Side-chain substitutions in a nanobody against a Kazal-type domain

The target is a Kazal-type serine protease inhibitor domain protein from Flavobacteriales.

Target sequence: MKKLLIVLPILVFLGCKKKSDDNAACIDQSAINPNINCYALYDPVCGCDGVTYSNDCVAGSNGVIHFIKGTCN

Starting nanobody, numbered sequentially along the chain: QVQLQESGGGLVQAGGSLRLSCAASGITDDDYYMAWYRQTPGKQRERIAIIFKRGVTIYVDSVKGRFTISRDDAKNTMYLQMNSLIPEDTAVYYCNLVILGETESEEFWGRGTQVTVSS

In silico complex, binder last:
Amino acid sequence: MKKLLIVLPILVFLGCKKKSDDNAACIDQSAINPNINCYALYDPVCGCDGVTYSNDCVAGSNGVIHFIKGTCN
Amino acid sequence: QVQLQESGGGLVQAGGSLRLSCAASGITDDDYYMAWYRQTPGKQRERIAIIFKRGVTIYVDSVKGRFTISRDDAKNTMYLQMNSLIPEDTAVYYCNLVILGETESEEFWGRGTQVTVSS
Repeated sequence: MKKLLIVLPILVFLGCKKKSDDNAACIDQSAINPNINCYALYDPVCGCDGVTYSNDCVAGSNGVIHFIKGTCN
Repeated sequence: QVQLQESGGGLVQAGGSLRLSCAASGITDDDYYMAWYRQTPGKQRERIAIIFKRGVTIYVDSVKGRFTISRDDAKNTMYLQMNSLIPEDTAVYYCNLVILGETESEEFWGRGTQVTVSS
């Protein structure tokens, strides 16, 4: 079971009541690239968005800026 | 302890090119990736390019087609080739290395190198 050690910048956004962009600090929209052909190796990472990605390349191609080794949960 | 040292920054005219280097030492884990960030005064540091352990690269839109990240594993050195530079590329450029961990990932940073693009 893996967790982020640091409750990172996303806690700063808890005061943001104007819109629920909880993943705004985690997902970099300008880095999302669906044309990336990631390698098929299963070596999962848990993104700061709470989503398990099959490997670091897949997480990065979805714009995830922080992740740790292993599945979420 | 991982240490990162950037070099290659400087002053260049718009339309010109620069190549940044980041020499890494002290890496004891093989499960890491590297990235380039840049920061202009008054703004947050932004990641502009990533190179993963197996060589896949990802760029943000503002640098796609102009910048190329690469790595020489024998020298433990990452590069950023910056072509077609524009004044908006003026920033301090930082080397970043992230070691993936199971409870936390560890980030390491260089001191930064200034790039200034004159019009």

All structures and binding effects here come from computed models of the complex, not from measurements.

The first mutant, R54E/V56N, alters CDR2 of the starting nanobody, our initial template. Arg54 rests against target Tyr39, and Val56 against target Tyr39 and Cys57. Affinity is expected to stay about the same, so the template is kept. Glu54 adds a hydrogen bond to Tyr39 but lies near the like-charged target Asp56, while Asn56 touches only Cys57. Gains and losses may cancel.

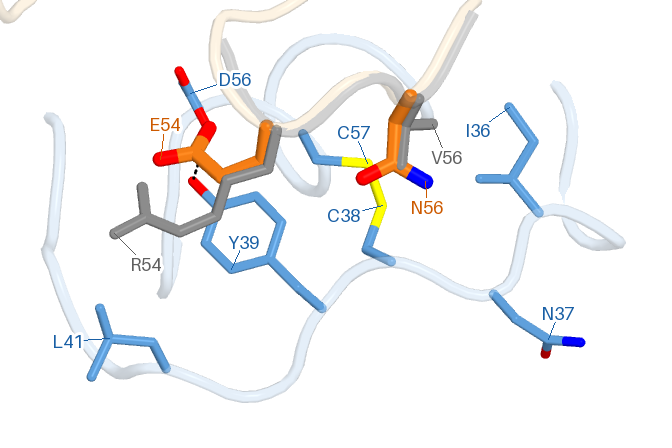
R54E/V56N near target Tyr39, Asp56 and Cys57, with old side chains gray, new ones orange and target residues blue. Only one of the repeated predictions is pictured each time, with dashes for its possible hydrogen bonds; a bond that most other predictions lack is treated as absent in the text.

In Y33V/E104S, the substituted residues are Tyr33 of CDR1, which packs against target Phe67, and Glu104 of CDR3, which only grazes target Ile68. The pair is computed to be unfavorable, and no reliable binding pose emerges. Losing the aromatic ring is the likelier cause, since a short valine would struggle to reach Phe67.

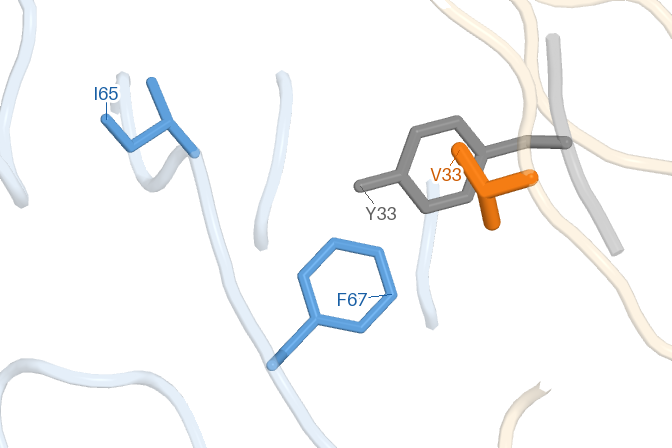
Y33V with target Ile65 and Phe67.

T103I/S105K changes CDR3, where Thr103 brushes target Ile68 and Ser105 hydrogen-bonds to the backbone of target Phe67. This mutant is predicted to destabilize the complex greatly, and its placement on the target is uncertain. A long, charged lysine may fit poorly where a small polar group meets a target strand, although the isoleucine could contribute.

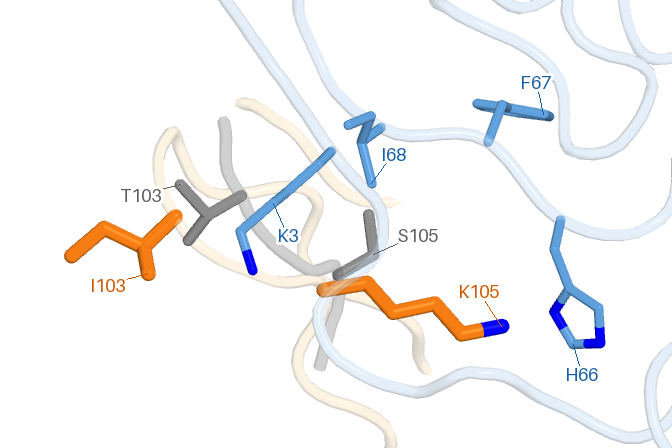
T103I/S105K laid onto the template's pose, near target His66, Phe67 and Ile68.

V56N/S105N puts asparagine in place of Val56, which contacts target Tyr39 and Cys57, and of Ser105, the partner of the target Phe67 backbone. The combination is expected to enhance affinity and becomes the template. Asn56 keeps valine's packing and adds a hydrogen bond to the backbone of target Asn37, while Asn105 preserves the bond to Phe67. Short amides suit exposed backbone groups, which may explain the gain, but neither substitution can be credited alone.

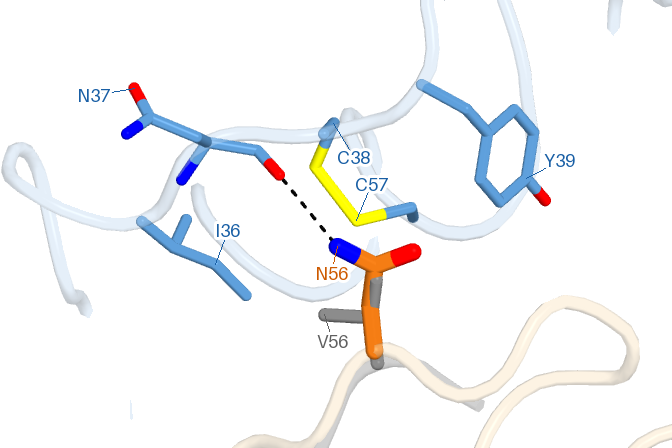
V56N with target Asn37, Tyr39 and Cys57.

Next, N56S/E107Y replaces that Asn56, with its contacts to target Asn37, Tyr39 and Cys57, and CDR3's Glu107, now at the fringe of target His66. The computed effect is neutral, and the template stands. Ser56 retains only Cys57, but Tyr107 hydrogen-bonds to His66 and the binder's Arg54 reaches target Leu41, perhaps compensating.

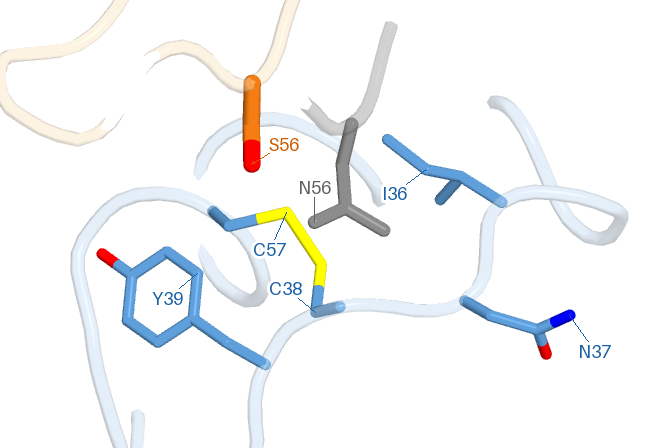
N56S with target Asn37, Tyr39 and Cys57.

R54L/G101L introduces leucine for Arg54, which lies against target Tyr39, and for Gly101 of CDR3, whose backbone hydrogen-bonds to that of target Lys69. The prediction is that it destabilizes the complex. Yet Leu54 packs on both Tyr39 and target Leu41, and Leu101 keeps the backbone bond. The contacts do not explain the loss.

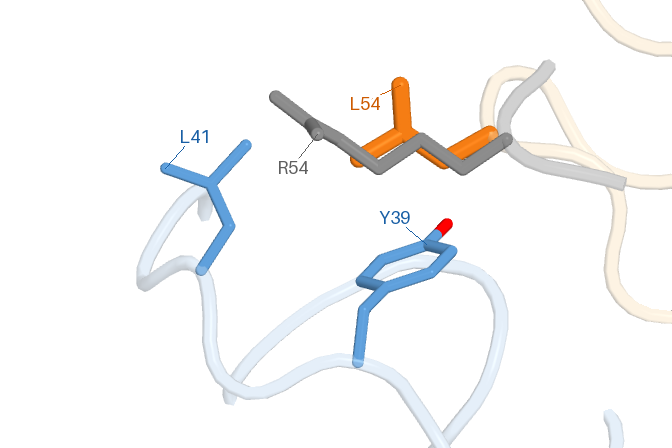
R54L with target Tyr39 and Leu41.

R54E/G55D places acids in CDR2, replacing Arg54, on target Tyr39, and Gly55, which has no lasting target contact. It is computed to be favorable, so the template now carries R54E/G55D/V56N/S105N. Glu54 stays on Tyr39, and Asp55 remains free of steady contacts. Nearby, the binder's Lys53 gains Tyr39, while Asn56 trades packing on Tyr39 for packing on target Cys38 and bonds to the Tyr39 backbone. Framework Arg47 lets go of target Ile65. The benefit seems indirect, perhaps a resettling of CDR2, and cannot be assigned to either acid.

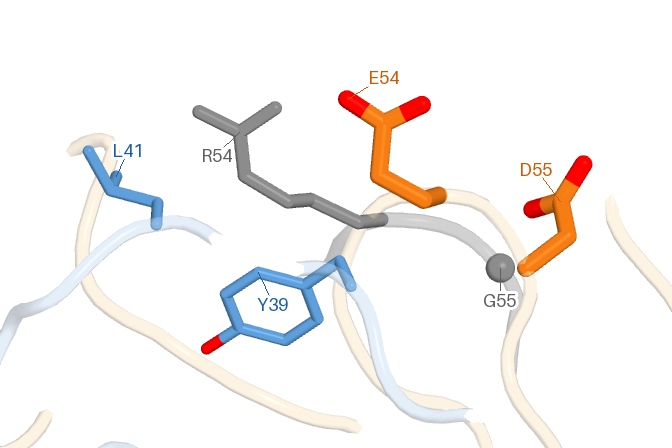
R54E/G55D with target Tyr39 and Leu41.

In N56V/G101E, the original residues are Asn56, which touches target Cys38 and Cys57 and bonds to the target Tyr39 backbone, and Gly101, paired with the target Lys69 backbone. No appreciable change in affinity is expected, and neither substitution is carried forward. Val56 packs on Tyr39 and Cys57, and Glu101 keeps the backbone pairing. The binder's Lys53 gains a salt bridge to target Asp56, possibly offsetting some lost packing on Lys69. Glycine is evidently not essential at 101.

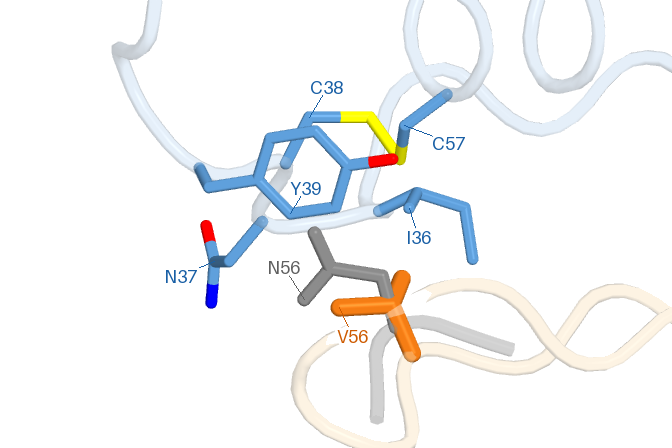
N56V with target Cys38, Tyr39 and Cys57.

E54D/E104Y shortens Glu54, which leans on target Tyr39, and puts a ring in place of Glu104, at the edge of target Ile68. A large reduction in affinity is expected. Asp54 still meets Tyr39 and Tyr104 remains peripheral, but the binder's Asn56 loses its hold on target Cys38 and the Tyr39 backbone. The shorter acid may disturb CDR2, although removing the charge at 104 could also matter.

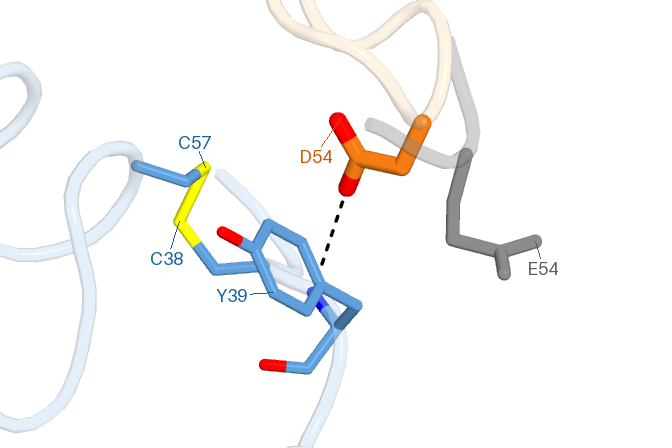
E54D with target Cys38, Tyr39 and Cys57.

D31T/Y33R alters CDR1. Asp31 forms a salt bridge with target Lys69, despite lying near the acidic target Asp43, and Tyr33 packs on target Phe67. The mutant is computed to be strongly unfavorable. Thr31 touches Lys69 but cannot pair with its charge, Arg33 only skims Phe67 and target Ile65, and the binder's Leu100 loses target Asp56 and Lys69. A new salt bridge from the binder's Lys53 to Asp43 apparently cannot repay these losses.

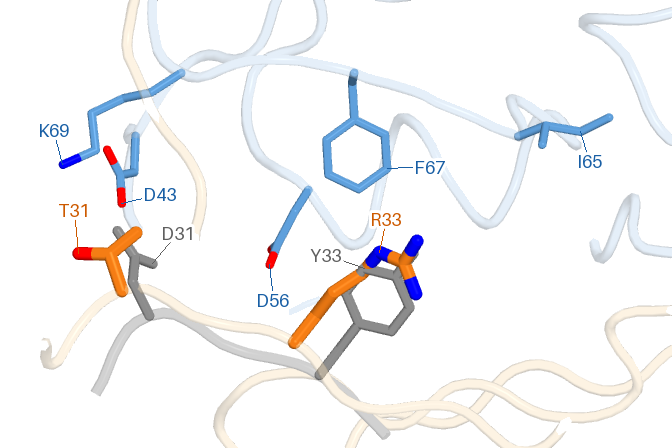
D31T/Y33R with target Asp43, Phe67 and Lys69.

With E54A/T103W, Glu54 on target Tyr39 becomes small, and Thr103, which hardly meets target Ile68, becomes bulky. Together they are predicted to destabilize the complex. Ala54 has little contact left with Tyr39, and Trp103 gains no real packing. The likely lesson is that bulk at the margin does not replace a lost contact.

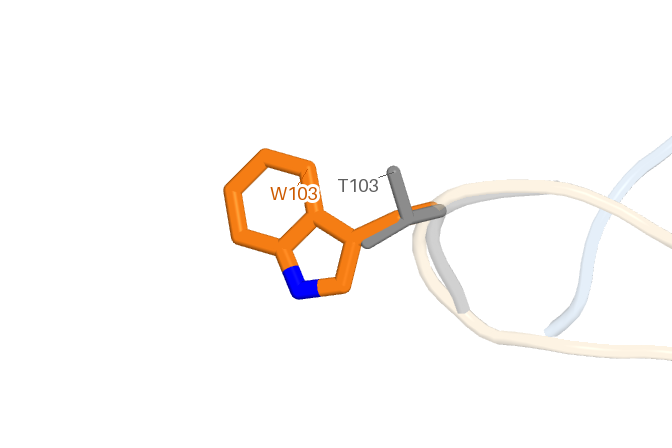
T103W, with no target residue close enough to be drawn.

D31G/F52I replaces Asp31, the salt-bridge partner of target Lys69, and Phe52 of CDR2, which spans target Asp56, Cys57 and Phe67. It is expected to reduce affinity sharply. Gly31 makes no steady contact, and Ile52 keeps Asp56 and Cys57 but misses Phe67. The binder's Leu100 and Asn56 also lose packing. Either the missing charge or the missing ring could be responsible.

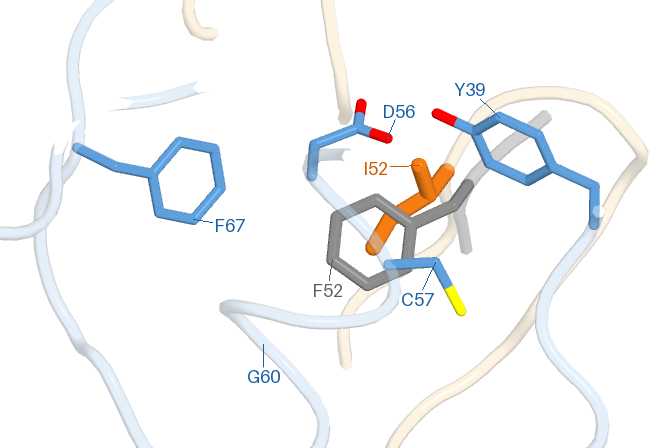
F52I with target Asp56, Cys57 and Phe67.

I58T/L100F involves two aliphatic residues. Ile58 of CDR2 nestles among target Ala31, Ile36, Gly60 and Ser61, and Leu100 of CDR3 lies against target Asp56, Phe67 and Lys69. The computed result is highly unfavorable, with no dependable pose. Threonine would bring a hydroxyl and less bulk to a largely nonpolar patch, and phenylalanine may crowd the leucine site, but these explanations cannot be separated.

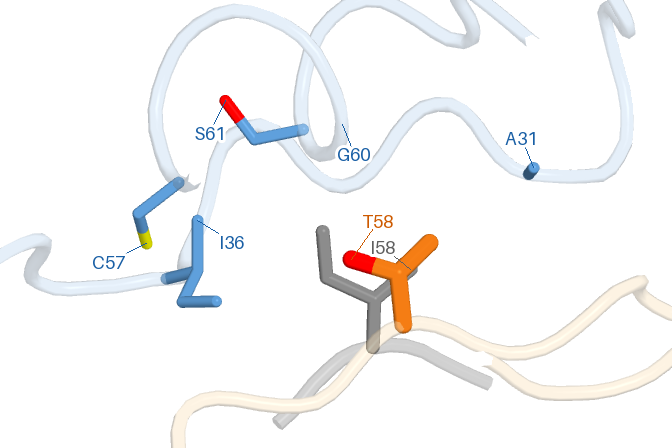
I58T with target Ala31, Ile36, Gly60 and Ser61.

Y33V/L100Y changes Tyr33 and Leu100, which both pack on target Phe67; Leu100 also meets target Asp56 and Lys69. Strong destabilization of the complex is predicted. Val33 leaves Phe67 and only grazes Asp56. Tyr100 stays on Phe67 and hydrogen-bonds to Asp56, but it no longer packs on Lys69, and neither do the binder's Asp31 and Glu102. The added hydrogen bond seems a poor trade for that packing.

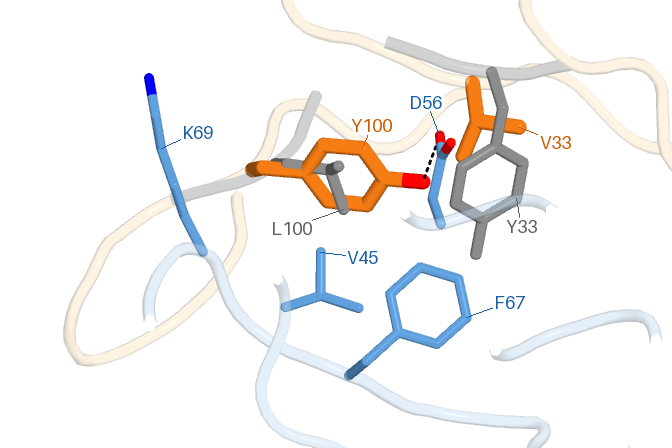
Y33V/L100Y with target Asp56, Phe67 and Lys69.

In D31P/F52R, proline replaces the Asp31 that pairs with target Lys69, and arginine replaces the Phe52 that covers target Asp56, Cys57 and Phe67. Affinity is expected to fall steeply, and the binder cannot be placed with confidence. Proline removes the charge and restricts the backbone, while arginine may be costly to bury where a ring sat, even beside an aspartate.

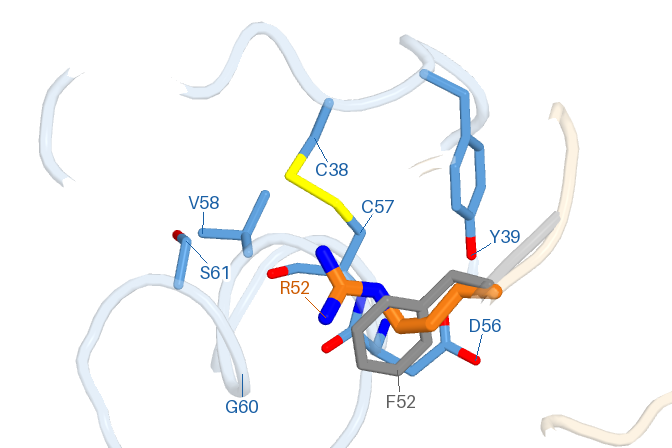
F52R laid onto the template's pose, near target Tyr39, Asp56 and Cys57.

I58H/E107F substitutes Ile58, set among target Ala31, Ile36, Gly60 and Ser61, and Glu107, which now has no persistent target contact. This pair is computed to be very unfavorable and yields no trustworthy pose. Since an aromatic residue at 107 appeared in a neutral mutant, suspicion falls on histidine, whose polar ring may not fit the isoleucine site.

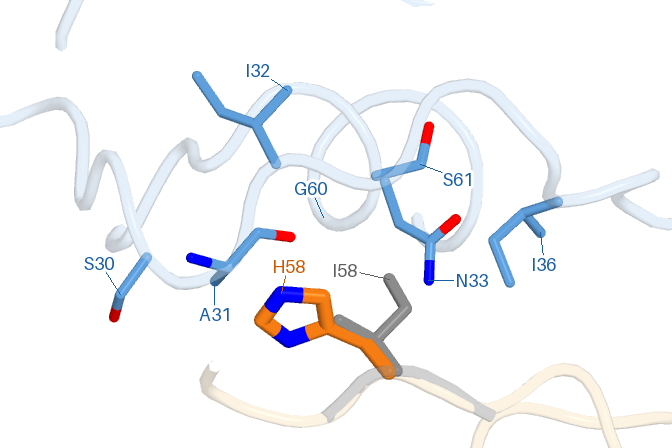
I58H laid onto the template's pose, near target Ala31, Ile36, Gly60 and Ser61.

N56S/T103E changes Asn56, which meets target Cys38, Cys57 and the Tyr39 backbone, and Thr103, at the margin of target Ile68. Predicted stability is essentially unchanged, so the template remains. Ser56 gives up Cys38 but keeps Cys57 and the backbone hydrogen bond, and Glu103 stays peripheral. A small hydroxyl can apparently do much of the amide's work.

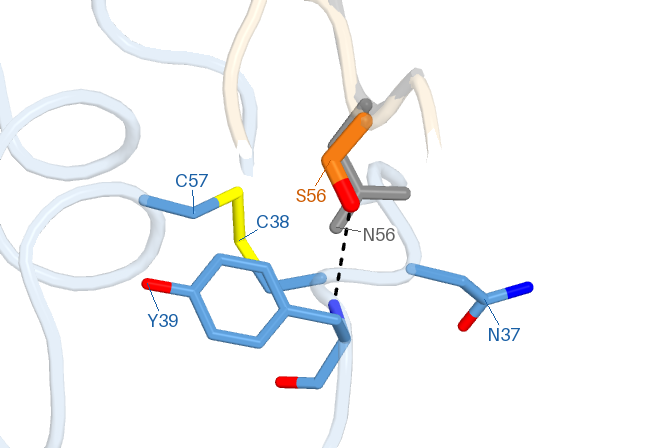
N56S with target Cys38, Tyr39 and Cys57.

G101D/N105S concerns Gly101 and Asn105, which hydrogen-bond to the backbone of target Lys69 and Phe67, respectively. It is predicted to destabilize the complex severely. Both bonds survive, but the binder's Asp31 and Leu100 stop packing on Lys69. Similar losses occurred in the neutral N56V/G101E, so the contacts do not account for the size of the effect. Asparagine may be preferable at 105, or aspartate may sit badly at 101.

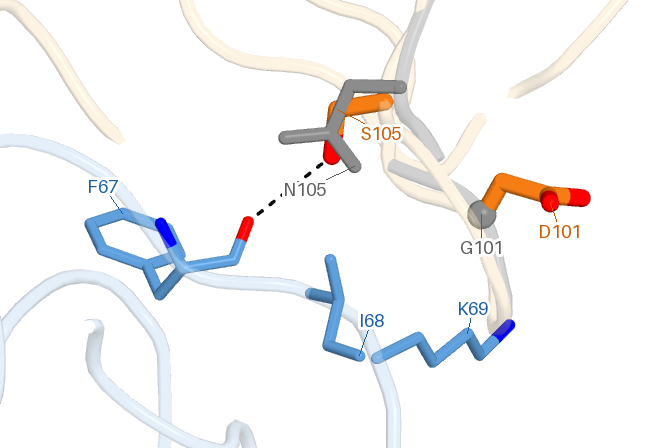
G101D/N105S with target Phe67, Ile68 and Lys69.

E54M/G101A replaces Glu54, against target Tyr39, and Gly101, bonded to the target Lys69 backbone. A much lower affinity is expected. Met54 and Ala101 keep those contacts, but the binder's Lys53 leaves Tyr39, and its Asn56 loses target Cys38 and the Tyr39 backbone. The resemblance to E54D/E104Y suggests that Glu54 helps position its CDR2 neighbors, though alanine may share the blame.

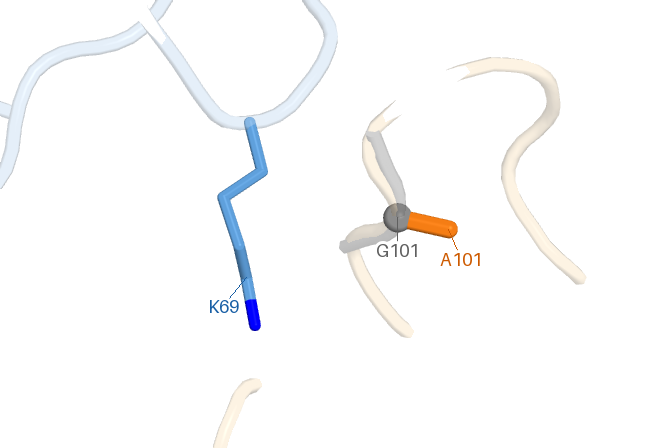
G101A with target Lys69.

The best design overall is R54E/G55D/V56N/S105N. It is computed to be far more favorable than the starting nanobody, and its modelled interface is of moderate confidence.

Final sequence: QVQLQESGGGLVQAGGSLRLSCAASGITDDDYYMAWYRQTPGKQRERIAIIFKEDNTIYVDSVKGRFTISRDDAKNTMYLQMNSLIPEDTAVYYCNLVILGETENEEFWGRGTQVTVSS

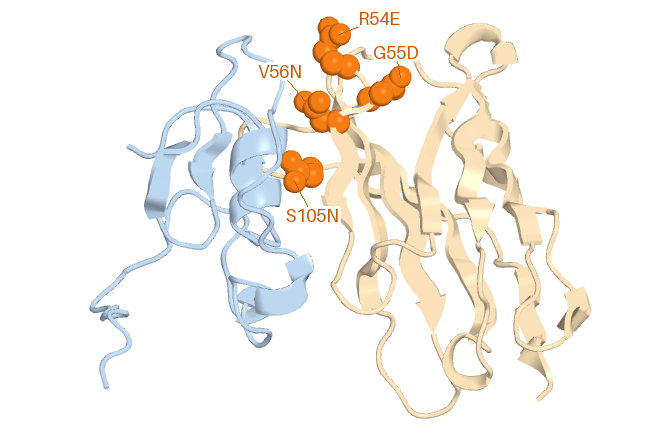
The whole final complex, with the target pale blue, the binder pale orange and side chains that differ from the start as orange spheres.

Because substitutions came in pairs, the preferences of single positions are inferences. Around the target strand from Phe67 to Lys69, the predictions favor aromatic binder residues at 33 and 52 and leucine at 100 to surround Phe67, with aspartate at 31 to pair with Lys69. The binder also hydrogen-bonds to this strand's backbone, through the main chain at 101, where glycine or glutamate serves, and a short polar side chain at 105, preferably asparagine. The patch formed by target Ala31, Ile36, Gly60 and Ser61 appears to need an aliphatic residue such as Ile58, while framework Val60 and Asp61 hold target Ser30.

At target Cys38, Tyr39 and Cys57, the predictions favor the binder's Glu54 and Asp55 together, beside a compact residue at 56, where asparagine, serine and valine all seem acceptable. They argue against removing the rings or the acid that engage Phe67 and Lys69, placing polar residues at 58 or rings at 100, and shortening or neutralizing Glu54. Adding hydrophobic bulk at the peripheral binder positions 103, 104 and 107 brings no predicted gain.